The target was a SAM-dependent methyltransferase from an unclassified Bdellovibrio, possibly just one domain of it.

Target sequence: MTSQIVKLSERLTFVYENLIPDKDVWDICCDHGYLGIAAYKNANFTHIYFVDRVPEIIERLKIQFHKSVFKIDSAVKATFICTSAQEIKTNVTGTVCITGVGGSTVFKILDGLSKNNLLNADRLILGPHRDEMNLLEMIKDSERLNQYQLKSEIKVVERTTSRSLFILDKKNV

Starting minibinder sequence: MSVEIERSSRSDPAFGALNVFRLRDPKSGAEVILIYNPDRMSPEEGERLARSLFRIFMALASR

Computed backbone of the complex, before any changes:
Amino acid sequence: MTSQIVKLSERLTFVYENLIPDKDVWDICCDHGYLGIAAYKNANFTHIYFVDRVPEIIERLKIQFHKSVFKIDSAVKATFICTSAQEIKTNVTGTVCITGVGGSTVFKILDGLSKNNLLNADRLILGPHRDEMNLLEMIKDSERLNQYQLKSEIKVVERTTSRSLFILDKKNV
Amino acid sequence: MSVEIERSSRSDPAFGALNVFRLRDPKSGAEVILIYNPDRMSPEEGERLARSLFRIFMALASR
Repeated sequence: MTSQIVKLSERLTFVYENLIPDKDVWDICCDHGYLGIAAYKNANFTHIYFVDRVPEIIERLKIQFHKSVFKIDSAVKATFICTSAQEIKTNVTGTVCITGVGGSTVFKILDGLSKNNLLNADRLILGPHRDEMNLLEMIKDSERLNQYQLKSEIKVVERTTSRSLFILDKKNV
Repeated sequence: MSVEIERSSRSDPAFGALNVFRLRDPKSGAEVILIYNPDRMSPEEGERLARSLFRIFMALASR
């Protein structure tokens, strides 16, 4: 059986390189789930969570996942959650990755999880498609989210466009 | 072919002193810019990541 692993983009490669080993990975608004699939296959993580609110995305992802990992005997667990991310009922730990939506949606997800005392991740890796600076300002101004401090931003500039990824670590407490 | 490298710093009201590491291909104008807190990411770690990403980016852009 042929694995249909698609190579990670430069953007997702950077995200992958910054996942915290030996902890959970939350691929939220995961779309194709390429990040979470790569993390599962690496076996350096404990549990991979794929979250998306669109049922068709989750069903397609399950198919792609099973094809990609067909013969992999891994101790890593995988869970697929079809819900609005702020309605998650599981404690969210490890690394949270949100790279496929706009900045206001990213903020609503993080704020919702924090309101429910479920945002307990050590690291947030955020790559909004738009409103990047607005997102960072909203996090800075939020009493619930300002515990996360900027570790790094990486910006890729290509002629007239740029895209940023933010890595925020929980304040040393 | 040479890569332009620039190192600088800036201050952020909420995040404090930040280092900036910029890689630029002068032919295409493609850039990778890493902005990082040196208390949370060492220059060695950050520059390695930025160079690795730049290499991947340049490989993809050559298509």

All structures and binding changes described here were predicted by computation, and none was observed experimentally.

## Mutant 1: position 12

With p.Asp12Asn, in the binder's first strand, predicted binding was greatly reduced. Asp12 had formed a salt bridge with target Lys140, whereas the neutral asparagine only grazed target Met133 and Leu136. The binder also shifted, drawing its Val32 and Leu34 away from target Ile154, so the cost probably extended beyond the charge pair. The starting design remained the parent sequence.

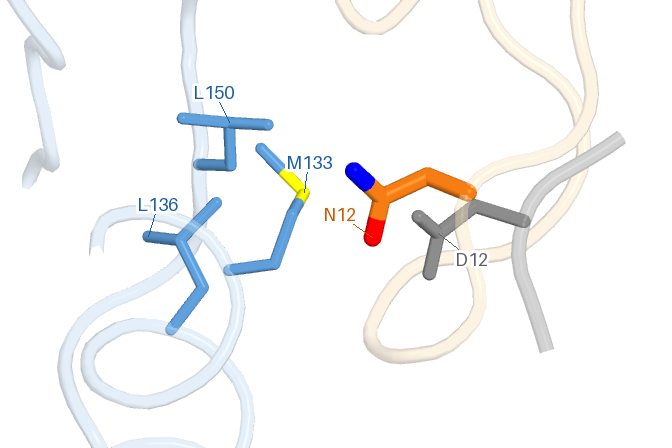
The p.Asp12Asn edit, with the old binder overlaid on the new pose, showing the old side chain in gray, the new in orange, and target Met133, Leu136 and Leu150 in blue. The close-ups each come from a single predicted structure, whose polar contacts are dashed; the text goes by what most predictions agree on, which may be fewer bonds.

## Mutant 2: position 34

The p.Leu34Tyr mutant was expected to be a weaker binder and was set aside. In the third strand, Leu34 had rested against target Ile154. Tyrosine kept that contact and added a hydrogen bond to target Ser152, but binder Val32 lost Ile154 and binder Met41 lost Ser152. A rigid ring may have been difficult to accommodate among these neighbors.

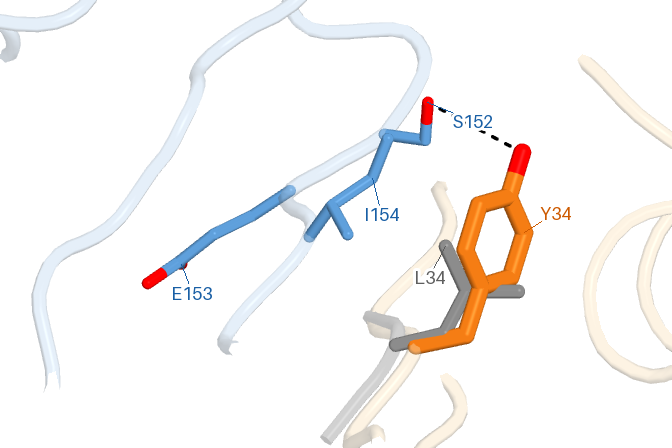
The p.Leu34Tyr edit with target Ser152, Glu153 and Ile154.

## Mutant 3: position 15

The second-strand edit p.Phe15Pro sharply reduced predicted binding. Phe15 had nestled against target Leu136, Lys140, Gln149 and Leu150. Proline made no lasting contact, and nearby binder residues Asp12 and Ala14 both let go of Lys140. This patch seemed to need a large, mostly nonpolar side chain, and proline's restricted backbone also suits strands poorly.

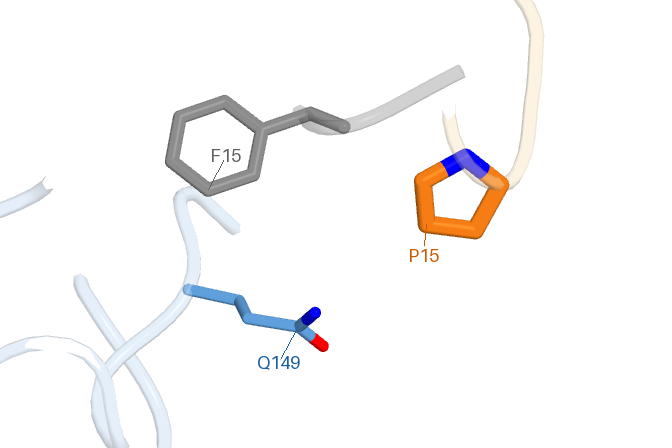
The p.Phe15Pro edit near target Gln149, with the old binder overlaid on the new pose.

## Mutant 4: positions 45 and 50

Combining p.Glu45Ile and p.Ala50Ile in the binder's helix gave a much weaker predicted binder. Glu45 had formed a salt bridge with target Lys151, and Ala50 had brushed target Ile154. Neither isoleucine engaged the target steadily, and binder Val32, Met41 and Leu53 each lost a contact. The branched side chains may have disturbed how the helix sat, though their separate effects were unknown.

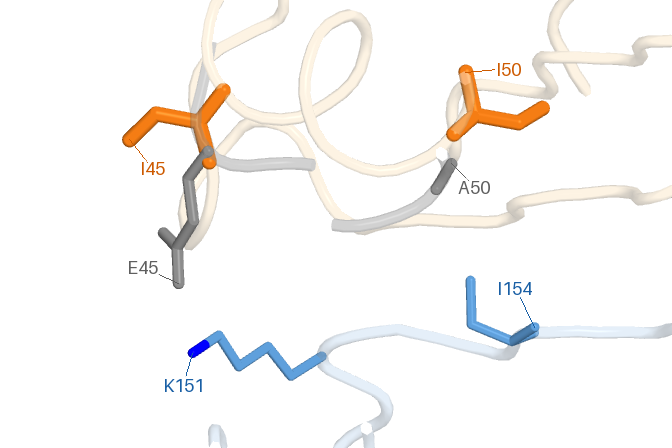
The p.Glu45Ile and p.Ala50Ile edits with target Lys151 and Ile154.

## Mutant 5: positions 45 and 53

For the helix edits p.Glu45Phe and p.Leu53Gln, predicted binding was strongly reduced. Phe45 found no stable partner in place of target Lys151. Leu53 had lain against target Glu10, Phe14 and Ile154, while glutamine only skimmed Phe14, Asn18 and Ile154. A polar amide plausibly suited this largely hydrophobic spot poorly, but either edit could have been responsible.

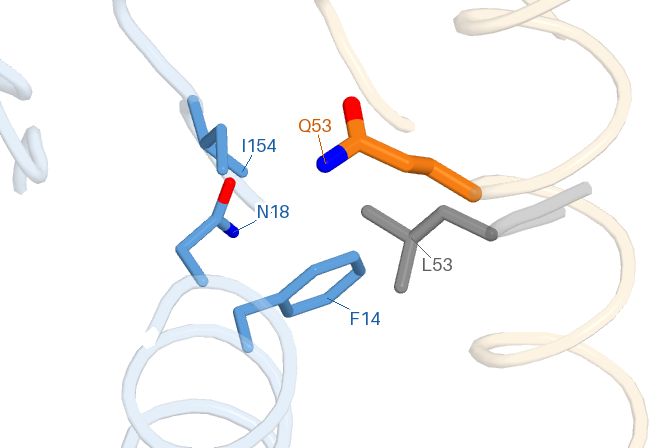
The p.Leu53Gln edit with target Phe14, Asn18 and Ile154, the old binder overlaid on the new pose.

## Mutant 6: positions 45 and 60

Together, p.Glu45Arg and p.Leu60Phe left predicted binding essentially unchanged, and the parent sequence was kept. Arg45 gave up the salt bridge to target Lys151 and lightly touched target Glu17 and Asn18. Farther along the helix, Phe60 met target Val6 and Ser9, where leucine had met Glu10. Unless the new contacts compensated for it, the salt bridge mattered little, making it a doubtful explanation for mutants 4 and 5.

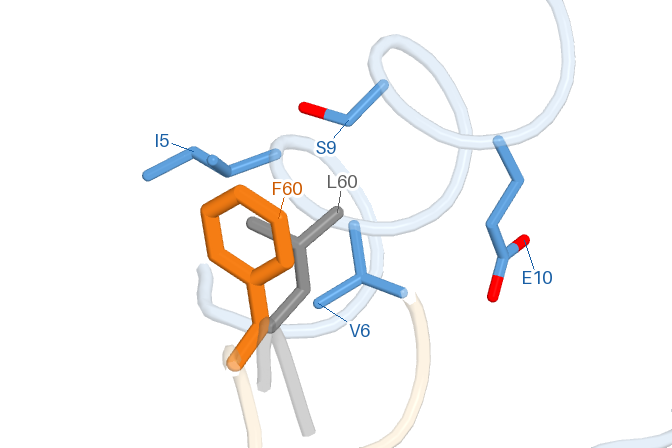
The p.Leu60Phe edit with target Ile5, Val6, Ser9 and Glu10.

## Mutant 7: position 35

The third-strand edit p.Ile35Leu caused a large drop in predicted binding. Both residues made a backbone hydrogen bond and a packing contact with target Glu153, so the local contacts did not explain it. Elsewhere, binder Asp12 and Phe15 lost target Lys140. Isoleucine branches at its beta carbon, which favors strand geometry, and may have helped hold the binder's strand in shape.

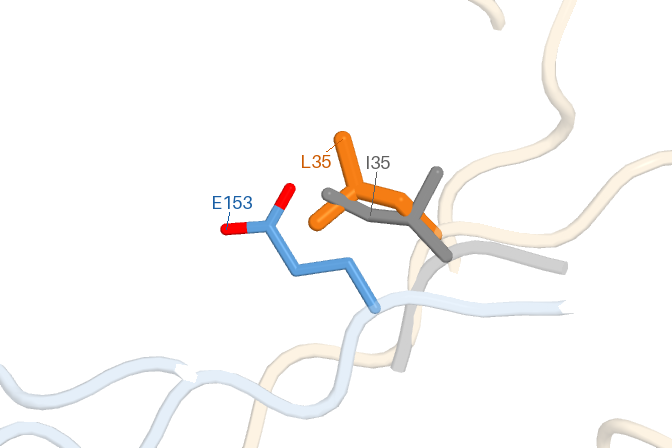
The p.Ile35Leu edit with target Glu153.

## Mutant 8: positions 18 and 36

A mutant carrying p.Leu18Lys and p.Tyr36Trp was expected to bind more weakly. Second-strand Leu18 had just reached target Leu150, a contact lysine did not maintain. Third-strand Trp36 leaned on target Ser152 as tyrosine had. The binder moved, gaining hydrogen bonds elsewhere but separating its Phe15 from target Lys140 and Gln149. Either the new charge or the larger ring could have prompted the shift.

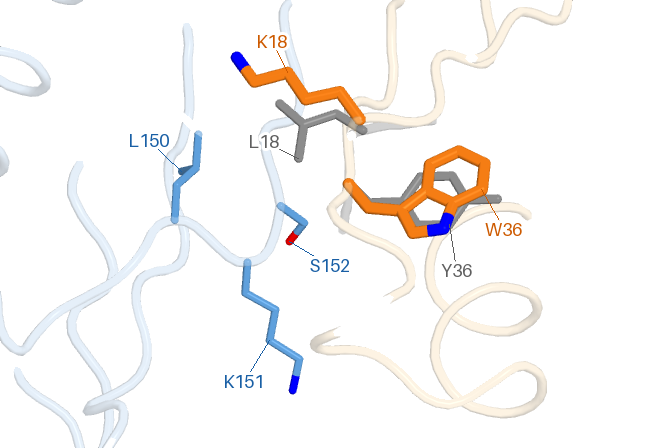
The p.Tyr36Trp and p.Leu18Lys edits with target Leu150, Lys151 and Ser152.

## Mutant 9: positions 15 and 33

Predicted binding fell steeply with p.Phe15Glu and p.Ile33Thr. The mutant could not be placed reliably on the target, so its contacts were unknown. Glutamate put a charge where Phe15 had met target Leu136 and Leu150, while threonine shortened a third-strand residue that had lain along target Lys155 and hydrogen-bonded to its backbone. Both edits removed nonpolar surface, a plausible shared cause.

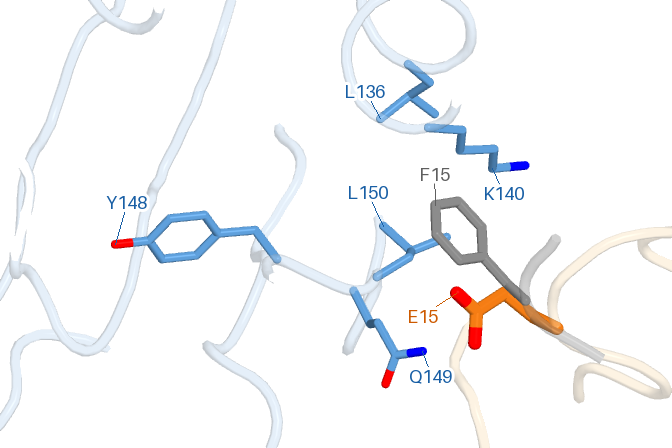
The p.Phe15Glu edit with target Leu136, Lys140, Tyr148, Gln149 and Leu150.

## Mutant 10: positions 14 and 15

Pairing p.Ala14Thr with p.Phe15Glu produced a far weaker predicted binder. Loop residue Ala14 had touched target Lys140 alongside Phe15, but no dependable arrangement emerged for the mutant. Glu15 was common to this mutant and the last, and proline there had also fared badly. That pointed to loss of the aromatic ring, without clearing Thr14.

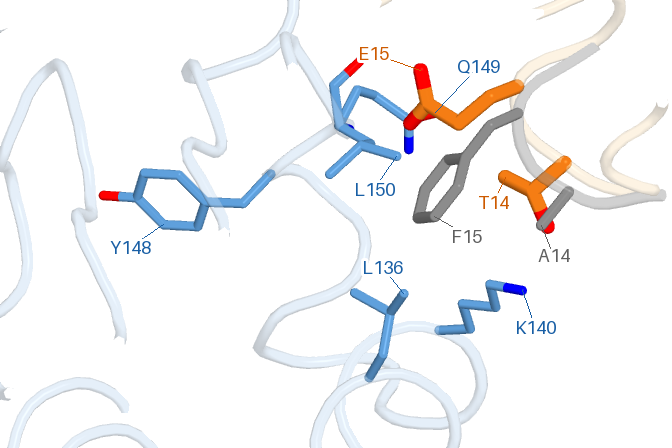
The p.Phe15Glu and p.Ala14Thr edits, overlaid on the parent's pose, with target Leu136, Lys140, Gln149 and Leu150.

## Mutant 11: positions 35 and 49

With p.Ile35Trp and p.Leu49Met, predicted binding was markedly reduced. Trp35 preserved the contacts with target Glu153 and extended to target Lys155, while binder Ile33 lost its packing there. In the helix, Met49 settled against target Phe14, which leucine had only brushed. Tryptophan may have displaced its neighbor and, like leucine in mutant 7, lacked beta branching, although its effect was not isolated.

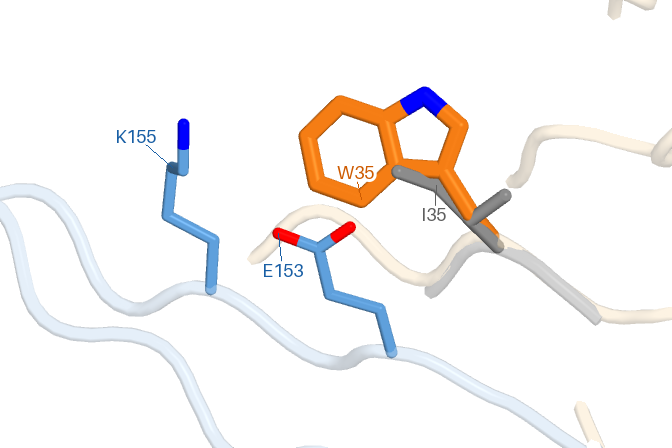
The p.Ile35Trp edit with target Glu153 and Lys155.

## Mutant 12: positions 57 and 60

With p.Phe57Val and p.Leu60Gln, near the end of the helix, predicted binding was improved. Phe57 had contacted target Val156 and Glu158. The smaller valine lay against target Glu10, which Leu60 had contacted and Gln60 now only grazed. Less hydrophobic bulk may have suited this acidic part of the target, though neither edit could be credited alone. This mutant became the parent sequence.

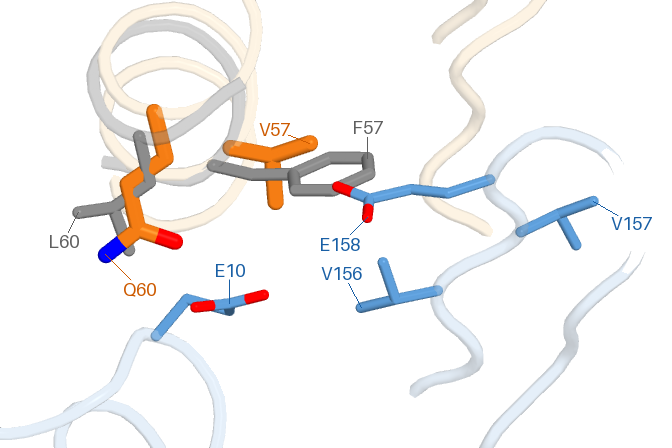
The p.Phe57Val and p.Leu60Gln edits with target Glu10, Val156, Val157 and Glu158.

## Mutant 13: positions 36 and 37

The adjacent edits p.Tyr36Leu and p.Asn37Trp greatly reduced predicted binding, leaving no trustworthy placement on the target. In the parent sequence, Tyr36 rested on target Ser152, and Asn37, in the following loop, shared a backbone hydrogen bond with target Lys151. Reshaping both side chains may have distorted the point where the binder's strand turned away from the target.

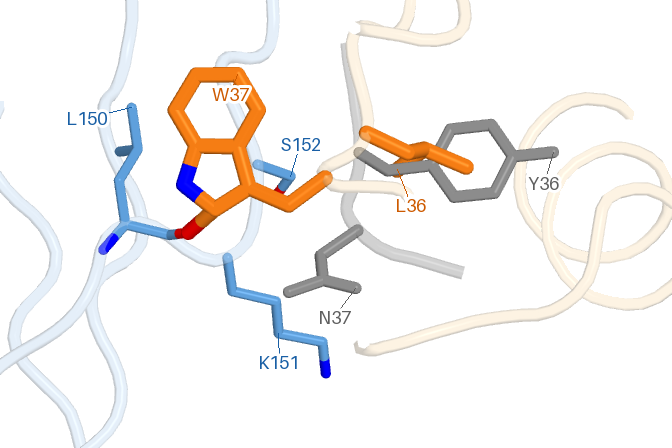
The p.Asn37Trp and p.Tyr36Leu edits with target Leu150, Lys151 and Ser152.

## Mutant 14: positions 31 and 35

The mutant with p.Glu31Tyr and p.Ile35Asp was expected to be a much weaker binder. Its position on the target was uncertain. The original third-strand residues had paired through their backbones with target Val157 and Glu153, respectively. Aspartate favors strands poorly and would have faced the like charge of Glu153, which could account for the result, though Tyr31 might also have contributed.

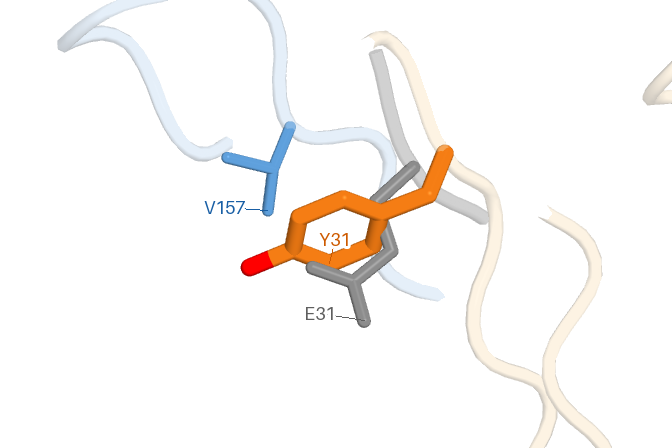
The p.Glu31Tyr edit with target Val157.

## Mutant 15: position 40

The loop edit p.Arg40Leu improved predicted binding. Arg40 had lain against target Gln149 and Lys151, making a hydrogen bond with the latter that involved the backbone. Leucine kept the packing without that bond. It probably fitted the hydrocarbon portions of these residues while removing a positive charge from beside the lysine. The edit joined Val57 and Gln60 in the parent sequence.

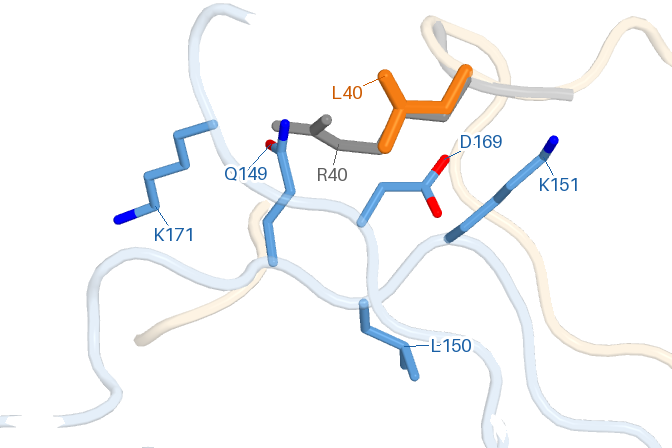
The p.Arg40Leu edit with target Gln149, Leu150, Lys151, Asp169 and Lys171.

## Mutant 16: position 56

After the helix edit p.Ile56Thr, predicted binding was about the same. Ile56 had touched target Glu10 and Thr13, whereas threonine reached only Glu10. This fairly polar surface apparently tolerated a smaller, hydroxyl-bearing residue, and the Thr13 contact seemed to contribute little. The parent sequence retained isoleucine.

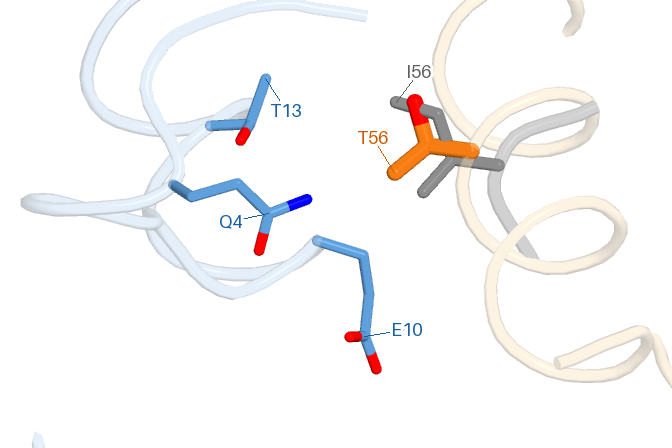
The p.Ile56Thr edit with target Gln4, Glu10 and Thr13.

## Mutant 17: positions 34 and 53

Introducing p.Leu34Met and p.Leu53Ala yielded a stronger predicted binder. Met34 kept leucine's contact with target Ile154 and also reached target Phe14. Leu53 had by now been resting on target Ile154 and Val156, whereas alanine met Glu10. Binder Leu49 gained packing with target Phe14 and Glu17, and binder Ser52 hydrogen-bonded to Glu17.

The smaller alanine may have made room for flexible methionine and let the helices settle together, although the edits were not tested separately. The gain came despite binder Asp12 and Phe15 losing target Lys140, so that salt bridge appeared dispensable here. Both edits entered the parent sequence.

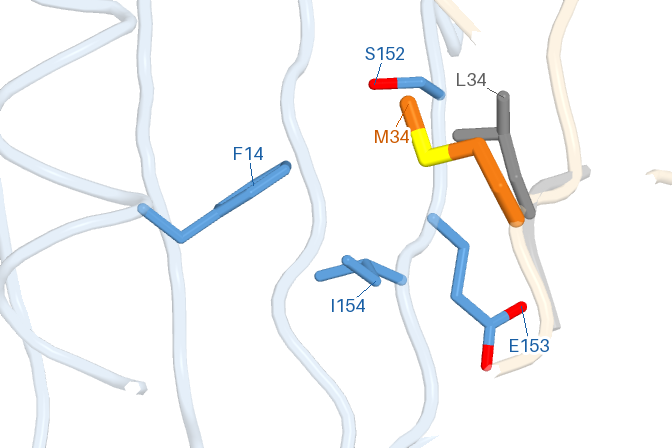
The p.Leu34Met edit with target Phe14, Ser152, Glu153 and Ile154.

## Mutant 18: positions 15 and 57

Predicted binding was practically unchanged by p.Phe15Tyr with p.Val57Ala, and neither was adopted. Tyr15 kept phenylalanine's contacts with target Leu136 and Leu150 and recovered Lys140 and Gln149, while binder Asp12 regained its salt bridge. Ala57 gave up valine's packing with target Glu10 and Glu158 and only skimmed Val156. Gains and losses may have canceled, or both edits may have been neutral.

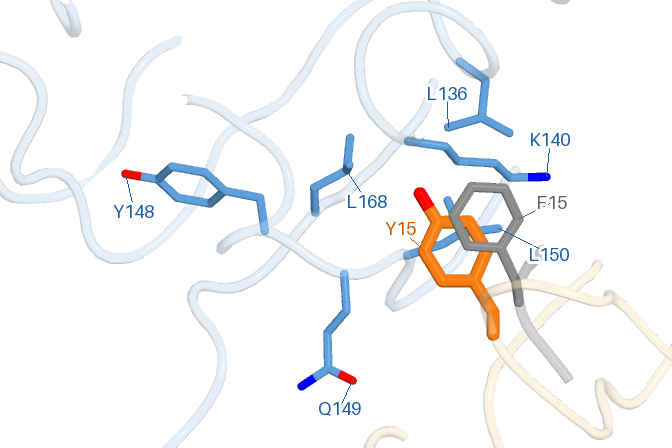
The p.Phe15Tyr edit with target Leu136, Lys140, Tyr148, Gln149, Leu150 and Leu168.

## What the predictions favored

The best design was mutant 17, carrying p.Leu34Met, p.Arg40Leu, p.Leu53Ala, p.Phe57Val and p.Leu60Gln. Its interface was modelled with confidence, and it was expected to be a much stronger binder than the starting design.

Final sequence: MSVEIERSSRSDPAFGALNVFRLRDPKSGAEVIMIYNPDLMSPEEGERLARSAFRIVMAQASR

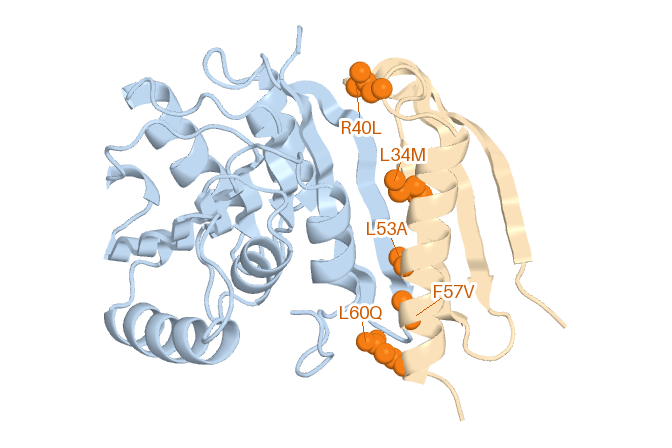
The final complex, with the target in pale blue, the binder in pale orange and the side chains that differ from the start as orange spheres.

The predictions favored a binder strand pairing through the backbones of Glu31, Ile33, Ile35 and Asn37 with target Val157, Lys155, Glu153 and Lys151. Beta-branched isoleucine was preferred at binder position 35, and Tyr36 and Asn37 were best left alone. Binder position 15 called for an aromatic ring against target Leu136 and Leu150, and position 40 for a nonpolar residue beside target Gln149 and Lys151.

Around target Phe14 and Ile154, the favored combination was flexible methionine at binder position 34 with alanine at 53, accompanied by Leu49 and Ser52 against target Glu17. Near target Glu10, valine at binder position 57 with polar glutamine at 60 outperformed the bulkier hydrophobic pair.

The predictions argued against proline or glutamate at binder position 15, tyrosine at 34, and leucine, tryptophan or aspartate at 35, although some appeared only in paired edits. Asparagine at 12 was also disfavored, even though the best design lacked the Asp12 salt bridge. Overall, this target seemed to reward undisturbed strand pairing and well-fitted nonpolar side chains more than extra bulk or any single charge pair.